Substitutions in a minibinder against a Deinococcus DUF4142 domain-containing protein

The target is a DUF4142 domain-containing protein from Deinococcus: MTAALLSLTLGAGSALAVASAPRTPLEPGLVTPGLPQAGPRTLPPTGGQMAAPSGLLADVTPTTKLLASVSGLRDLIRAGTLKPDAAARAALGALVLKLRAAQTLGPQVSAQAQSELLAALTPAQEQALRAYLRTREARVQALLARTRIATPDGPVSPARQTLNLLTPGGAAVVSALVREPGLNPYRADSVNQEVLRSLLALLER

The starting design is a 78-residue helical minibinder: SRLLDQMIETLEELVEKYKDNKDYSNPINEIIGLKNKYKRAGNYTEKDGEDDYELIKDLLGDYSEELKEEFIRMVKQR

Backbone model:
Amino acid sequence: MTAALLSLTLGAGSALAVASAPRTPLEPGLVTPGLPQAGPRTLPPTGGQMAAPSGLLADVTPTTKLLASVSGLRDLIRAGTLKPDAAARAALGALVLKLRAAQTLGPQVSAQAQSELLAALTPAQEQALRAYLRTREARVQALLARTRIATPDGPVSPARQTLNLLTPGGAAVVSALVREPGLNPYRADSVNQEVLRSLLALLER
Amino acid sequence: SRLLDQMIETLEELVEKYKDNKDYSNPINEIIGLKNKYKRAGNYTEKDGEDDYELIKDLLGDYSEELKEEFIRMVKQR
């Protein structure tokens, strides 16, 4: 799906980002994709009802955290910063195969997979992964803070902008998860498919 | 600021090179848009440039290790 969403958003997985069968944004910056509230920019938010989008973000947070953790793990192994032993490589390899095969990846399954990923690491390796992810988040926040000074935020909330930049596959994946929280990006998104493929290759060396 | 200009020029070349691959060109265009916004704000330090360089490498690497390596090489050649 090369024109999924026609949104010209971060286009990882094409079927989700710009030309997917799920709801498609019309143009960036004018219409929030998939929200029936076409004018939250024209209506004052109410507490719990306008917070439904933030509640929907909470439903997908375990999955976006898993995606970021798996990608970060791949980055650290590839760089040689994290060197799992044979038992850890076997456990992580099994986890990768389970993620690739899973029909759905809901928040409970994602949280369990996250726990399994961390359990395969030593405390020092877990700390290294956490530090890597924290540093990346801090850089995203600094970049976004600089842009807000120059140009006030558009229709996408700061929380959503942050998630879009931290999540492998970008805004397309975040949008797809909001629409379908059980979606498995490791099956539906080409960027995340490649993260798993390359991680598995590194684990098998 | 020199690093900022090198990164923007590099990203613009990559967008043109990969214009037919939306998996690459779309995220690169988003990064260019963000950087152009704060370039207009001024007060961009060398540390900001170094932090952005590291971030952009990581973001591009999510999409392709080859794209990440190409970005690194092109920035260094400027």

The site is mostly helical. A nonpolar patch of the target, including Val140, Leu143 and Leu165, is accompanied by a series of arginines: Arg74, Arg78, Arg136, Arg139 and Arg146. The binder meets it with helices 2 and 3 and the beginning of helix 4. All structures and binding outcomes here are computed predictions, not measurements. Each trial modifies the running best, which at first is the starting design.

1. Alanine 41 to arginine puts a long, charged side chain on binder helix 2, where a methyl group rests against target Ala150. Honestly, the mutant looks like a wash in the prediction. The arginine hydrogen-bonds to the backbone of target Arg146 and the binder shifts, perhaps trading one modest contact for another. Alanine stays.

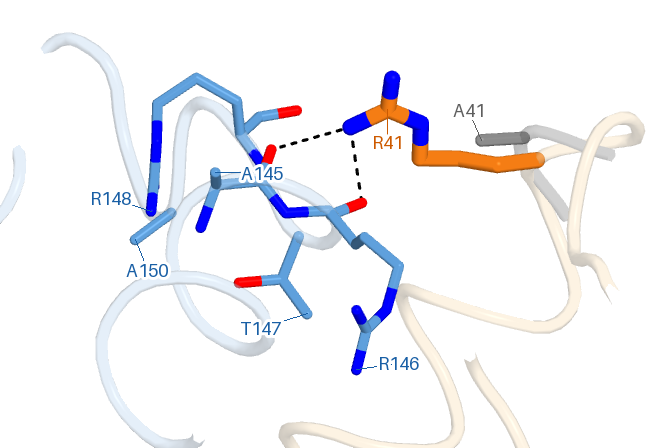
Alanine 41 to arginine, with the old side chain gray, the new one orange, and target residues including Arg146 and Ala150 blue. Here and below, any dashes link polar atoms that lie close in one sampled model; a bond that most other predictions lack is treated as absent in the text.

2. Tyrosine 38 to lysine comes with aspartate 52 to glycine. The tyrosine, on helix 2, lies against target Leu143, Arg146 and Thr147, while the aspartate, on helix 3, forms a salt bridge with that same arginine. Compared with the running best, this binder shows a large loss of predicted affinity and is dropped. It cannot be placed on the target with confidence. Removing an acid and adding a base near Arg146 could be responsible, as could glycine loosening the helix, but the effects cannot be separated.

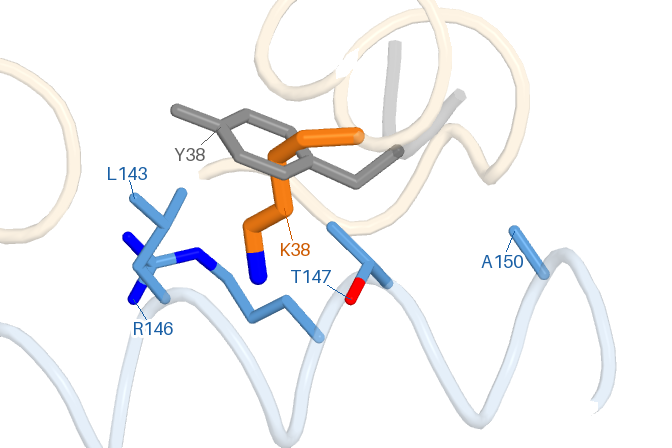
Tyrosine 38 to lysine, laid onto the earlier design's pose beside target Leu143, Arg146 and Thr147.

3. Aspartate 62 to glutamate lengthens a helix 3 acid that hydrogen-bonds to target Ser71 and pairs with Arg136, close to the target's own Asp75. Here's what the extra methylene does: it sharply lowers predicted affinity. No reliable binding arrangement emerges. Since the charge is unchanged, this polar cluster probably demands aspartate's shorter reach, and aspartate is retained.

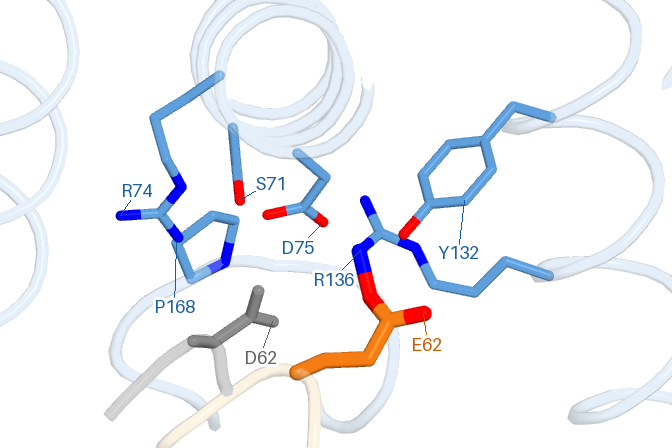
Aspartate 62 to glutamate among target Ser71, Asp75 and Arg136.

4. Leucine 59 to isoleucine moves the branch point of a helix 3 side chain that sits against target Leu165. This is likely a large improvement, and it becomes the running best. The isoleucine only grazes target Arg136 and Leu165, while binder Asp23 gains contact with target Val191. The new shape may let the helices seat better, though the local contacts hardly explain so large an effect.

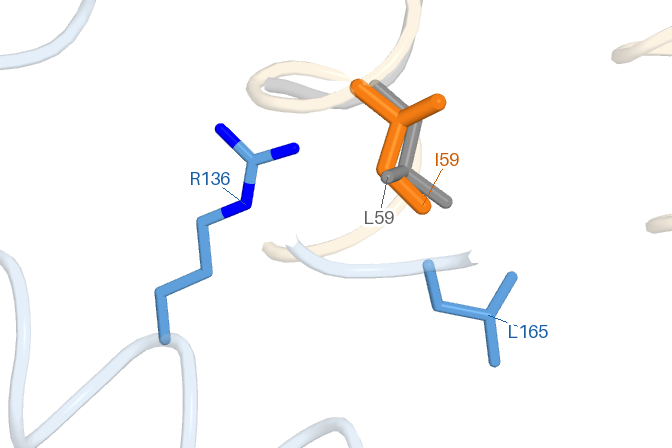
Leucine 59 to isoleucine beside target Arg136 and Leu165.

5. Isoleucine 59 to tyrosine is paired with glutamate 65 to tryptophan. The isoleucine lightly touches target Arg136 and Leu165, and the glutamate, on helix 4, lies along target Arg78 in a salt bridge. The modelled mutant looks like a step backward and is set aside. The tyrosine meets Leu165, the tryptophan meets Arg78 without the charge pairing, and the binder moves. Added bulk may displace it, but neither ring can be singled out.

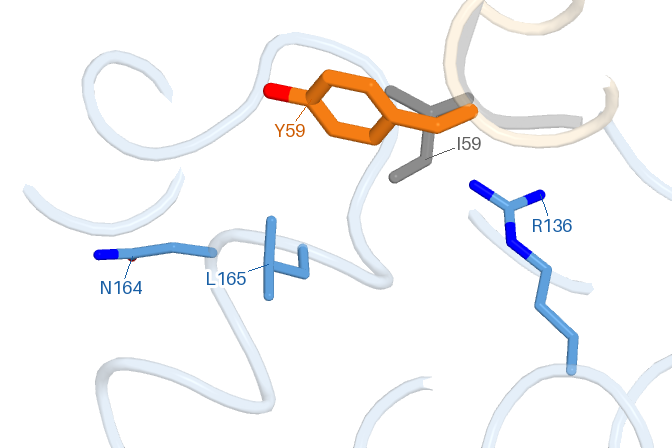
Isoleucine 59 to tyrosine near target Arg136, Asn164 and Leu165.

6. Leucine 34 to isoleucine accompanies glutamate 65 to proline. The leucine, on helix 2, nestles against target Leu144, Thr147 and Leu165, and the glutamate pairs with target Arg78. Against the running best, this variant shows a loss of computed affinity, so neither is kept. In a shifted pose, the isoleucine contacts target Leu143 and Leu165, and the proline still touches Arg78. Proline may disturb the start of helix 4, although the repacking at position 34 could also contribute.

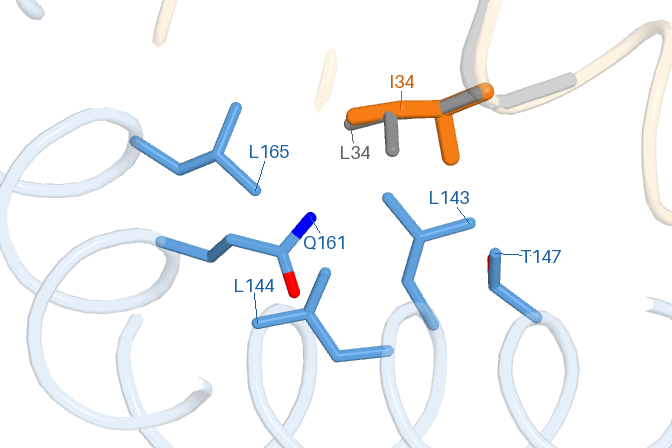
Leucine 34 to isoleucine with target Leu143, Leu144, Thr147 and Leu165.

7. Aspartate 23 to glutamate is combined with leucine 55 to isoleucine. The aspartate, on helix 2, hydrogen-bonds to target Ser190 and touches Val191. The leucine, on helix 3, covers target Arg139, Val140 and Leu143. Here's what the pair does: it greatly lowers predicted affinity, and is discarded. The glutamate keeps its predecessor's contacts but approaches the like charge of target Asp189, while the isoleucine holds only Arg139. Repulsion, lost nonpolar packing or both may outweigh the contacts the repositioned binder gains elsewhere.

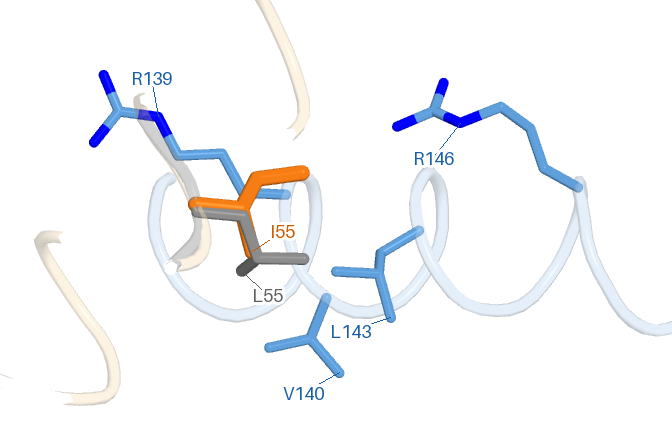
Leucine 55 to isoleucine by target Arg139, Val140 and Leu143, with the old binder laid onto the new pose.

8. Glutamate 30 to glutamine neutralizes a helix 2 residue that just brushes target Asn164, Leu165 and Ala171. This is likely a setback, and glutamate stays. The glutamine finds no lasting contact, and as the binder shifts, its Tyr38 leaves target Arg146 and its Ala41 leaves target Ala150. The charge may help orient the binder on this arginine-rich surface, but the direct contacts offer little explanation.

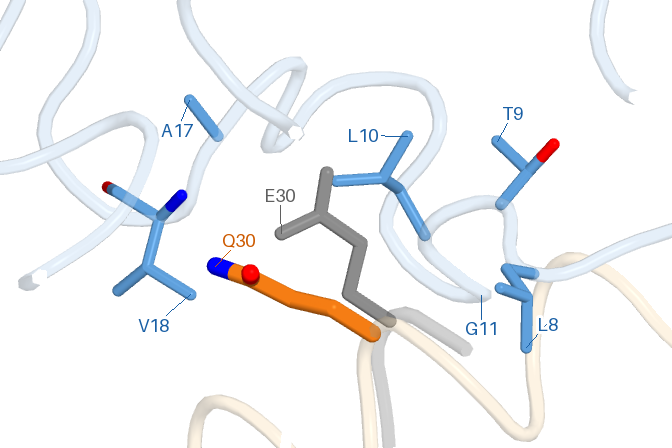
Glutamate 30 to glutamine with target Leu8, Thr9, Leu10 and Val18, the old binder laid onto the new pose.

9. Aspartate 51 to isoleucine replaces a helix 3 acid that leans on target Arg139 and forms a salt bridge with it. Honestly, the prediction looks like a long step backward, and the aspartate is kept. The isoleucine touches target Arg139 and Ala142, but the pose changes, separating binder Asp23 from target Ser190 and Val191, and binder Tyr38 from target Arg146. The salt bridge probably helps set the binder's register in a way nonpolar contact cannot.

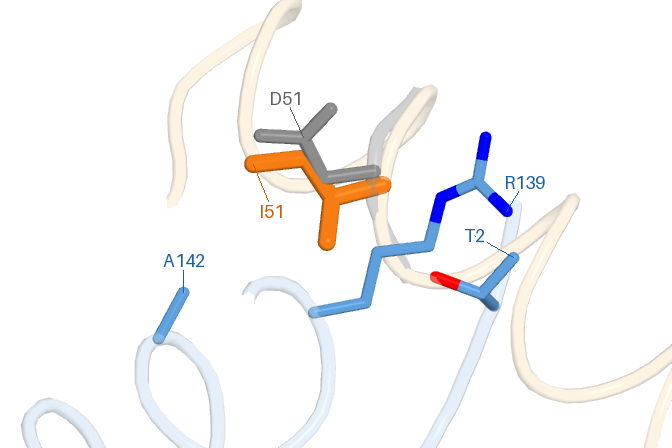
Aspartate 51 to isoleucine beside target Arg139 and Ala142.

10. Aspartate 58 to leucine puts a similarly branched but nonpolar group where helix 3 meets target Tyr132 and Arg136. Relative to the running best, this binder loses predicted affinity and is not carried forward. The leucine keeps both neighbours, though binder Asp23 loses target Val191. An acid presumably suits these positively charged surroundings even without a steady salt bridge.

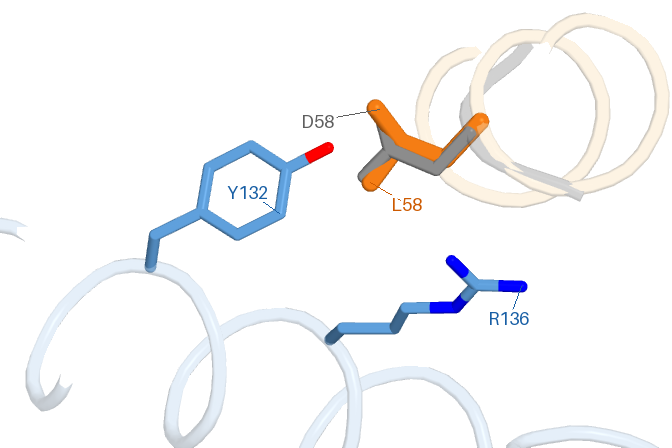
Aspartate 58 to leucine against target Tyr132 and Arg136.

11. Glutamate 54 to aspartate and aspartate 62 to leucine both alter helix 3. The glutamate rests on target Arg139, while Asp62 bonds to target Ser71 and Arg136 and touches Pro168. Here's their effect: computed affinity falls steeply, and both are dropped. The binder has no dependable placement. Loss of the polar bonds at position 62 is the natural suspect given trial 3, though shortening residue 54 may contribute.

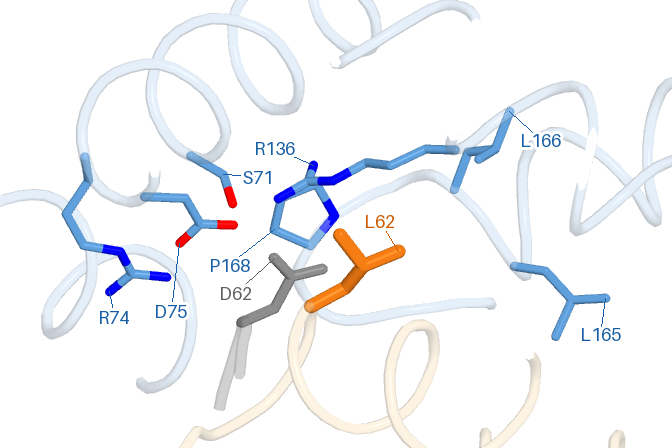
Aspartate 62 to leucine among target Ser71, Asp75, Arg136 and Pro168.

12. Aspartate 23 to lysine and tyrosine 38 to valine both alter helix 2. In the running best, the aspartate contacts target Ser190 and Val191, and the tyrosine lies on target Leu143 and Arg146. The pair is likely an improvement, and both are carried forward. Here the lysine only skims Ser190 and Val191, while the valine fits against target Arg146 and Thr147. A smaller residue at 38 may seat more easily, or removing an acid near target Asp189 may help; the credit cannot be divided.

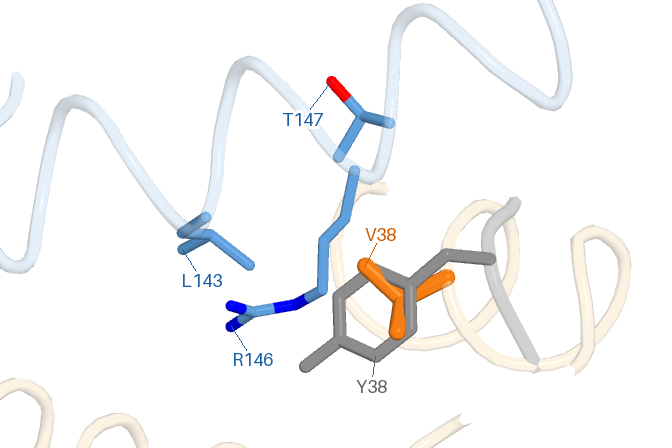
Tyrosine 38 to valine by target Leu143, Arg146 and Thr147, with the old binder laid onto the new pose.

13. Lysine 35 to leucine changes a helix 2 residue with no persistent target contact. The modelled mutant looks like an improvement and becomes the running best. The leucine just reaches target Leu143, and neighbouring binder Leu34 now settles against that residue too. Replacing a charge here plausibly extends the binder's nonpolar face over the target's hydrophobic patch.

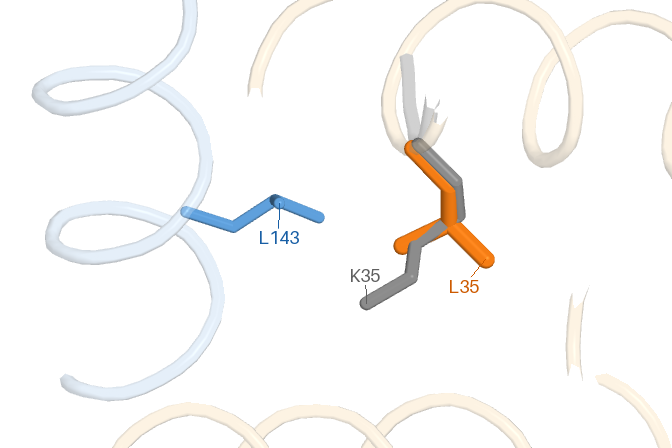
Lysine 35 to leucine near target Leu143.

14. Lysine 23 to threonine shortens a side chain that, in the current running best, forms a salt bridge with target Asp189 and a hydrogen bond with Ser190. By comparison, the threonine variant shows essentially no change in predicted affinity, so lysine stays. Threonine makes only glancing contact with target Val191. The lysine's polar bonds apparently add little, perhaps because water competes for them.

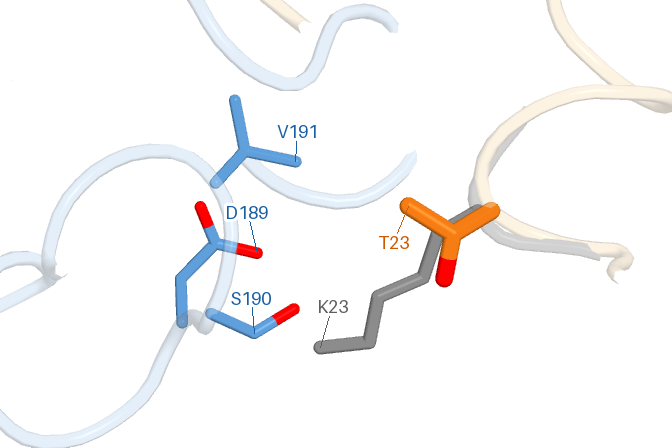
Lysine 23 to threonine beside target Asp189, Ser190 and Val191.

15. Glutamate 65 to tyrosine replaces the helix 4 salt-bridge partner of target Arg78. Here's what it does: it leaves predicted affinity about the same, and glutamate remains. The ring lies against Arg78, possibly compensating for the lost charge pairing. Losing that salt bridge is therefore unlikely, by itself, to explain trials 5 and 6.

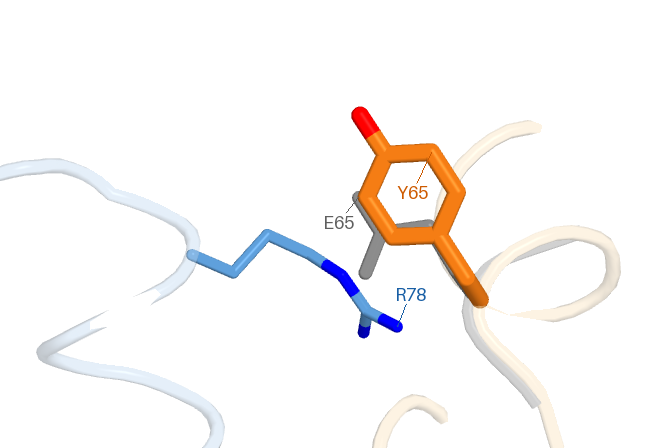
Glutamate 65 to tyrosine against target Arg78.

16. Leucine 55 to arginine introduces a charge where helix 3 covers target Arg139, Val140 and Leu143. This is likely a major setback, and leucine stays. The new arginine touches only Arg139. Elsewhere, binder Ala41 and Asp58 lose target Ile149 and Tyr132 respectively, and binder Gly61 loses its backbone hydrogen bond to target Arg74. As in trial 7, Val140 and Leu143 slip from this position's reach, suggesting that leucine's fit against them matters.

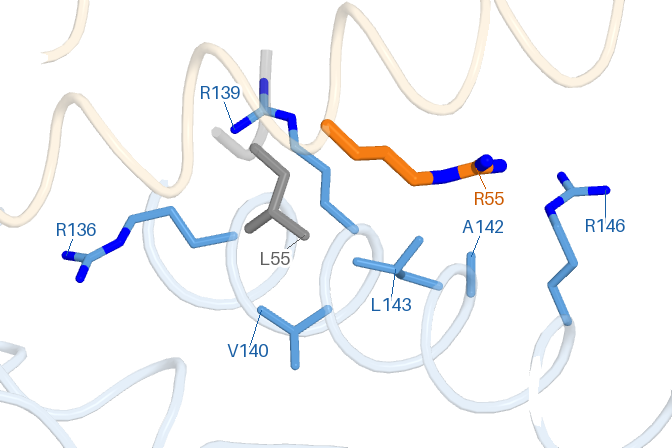
Leucine 55 to arginine among target Arg139, Val140 and Leu143.

17. Leucine 34 to valine comes with glutamate 54 to lysine. The leucine contacts target Leu143, Leu144, Thr147 and Leu165, and the glutamate rests on target Arg139. Honestly, the prediction looks like a wash, and neither is adopted. The valine keeps Leu143 and Leu144, and the lysine stays on Arg139 despite their like charges. Binder Val38 and Asp51 lose packing, but binder Ile59 closes onto target Leu165, which may compensate.

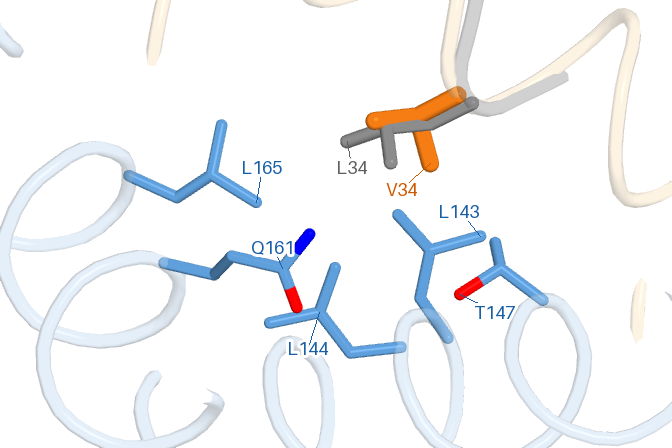
Leucine 34 to valine with target Leu143, Leu144, Thr147 and Leu165.

The best design overall is that of trial 13, which carries aspartate 23 to lysine, lysine 35 to leucine, tyrosine 38 to valine and leucine 59 to isoleucine. Its interface is confidently modelled, and it is predicted to bind far better than the start.

Its sequence is: SRLLDQMIETLEELVEKYKDNKKYSNPINEIIGLLNKVKRAGNYTEKDGEDDYELIKDILGDYSEELKEEFIRMVKQR

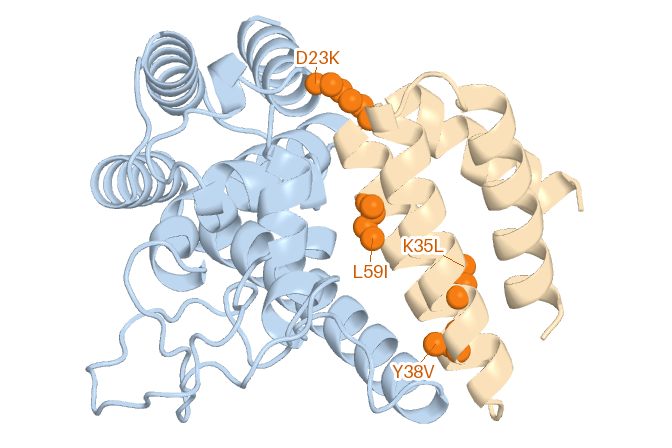
The final complex, with the target pale blue, the binder pale orange and side chains that differ from the start as orange spheres.

For this target, the predictions favor a binder that combines aliphatic packing with well-placed acids. On binder helix 3, that means Leu55 against target Val140 and Leu143, Asp51 paired with target Arg139, Asp58 beside target Arg136, and the short Asp62 between target Ser71 and Arg136. Binder Asp48 and Asp52 pair with target Arg146, though neither is tested alone. Isoleucine is strongly preferred over leucine at 59.

On binder helix 2, the predictions favor keeping Glu30 and presenting nonpolar residues at 34 and 35 toward target Leu143, with Val38 and Lys23 supported only as a pair. Binder positions 23, 41 and 65 tolerate some variety, as do 34 and 54 when changed together. What the predictions discourage is neutralizing the acids at 30, 51 or 58, lengthening the one at 62, or giving position 55 a side chain that abandons the target's hydrophobic patch.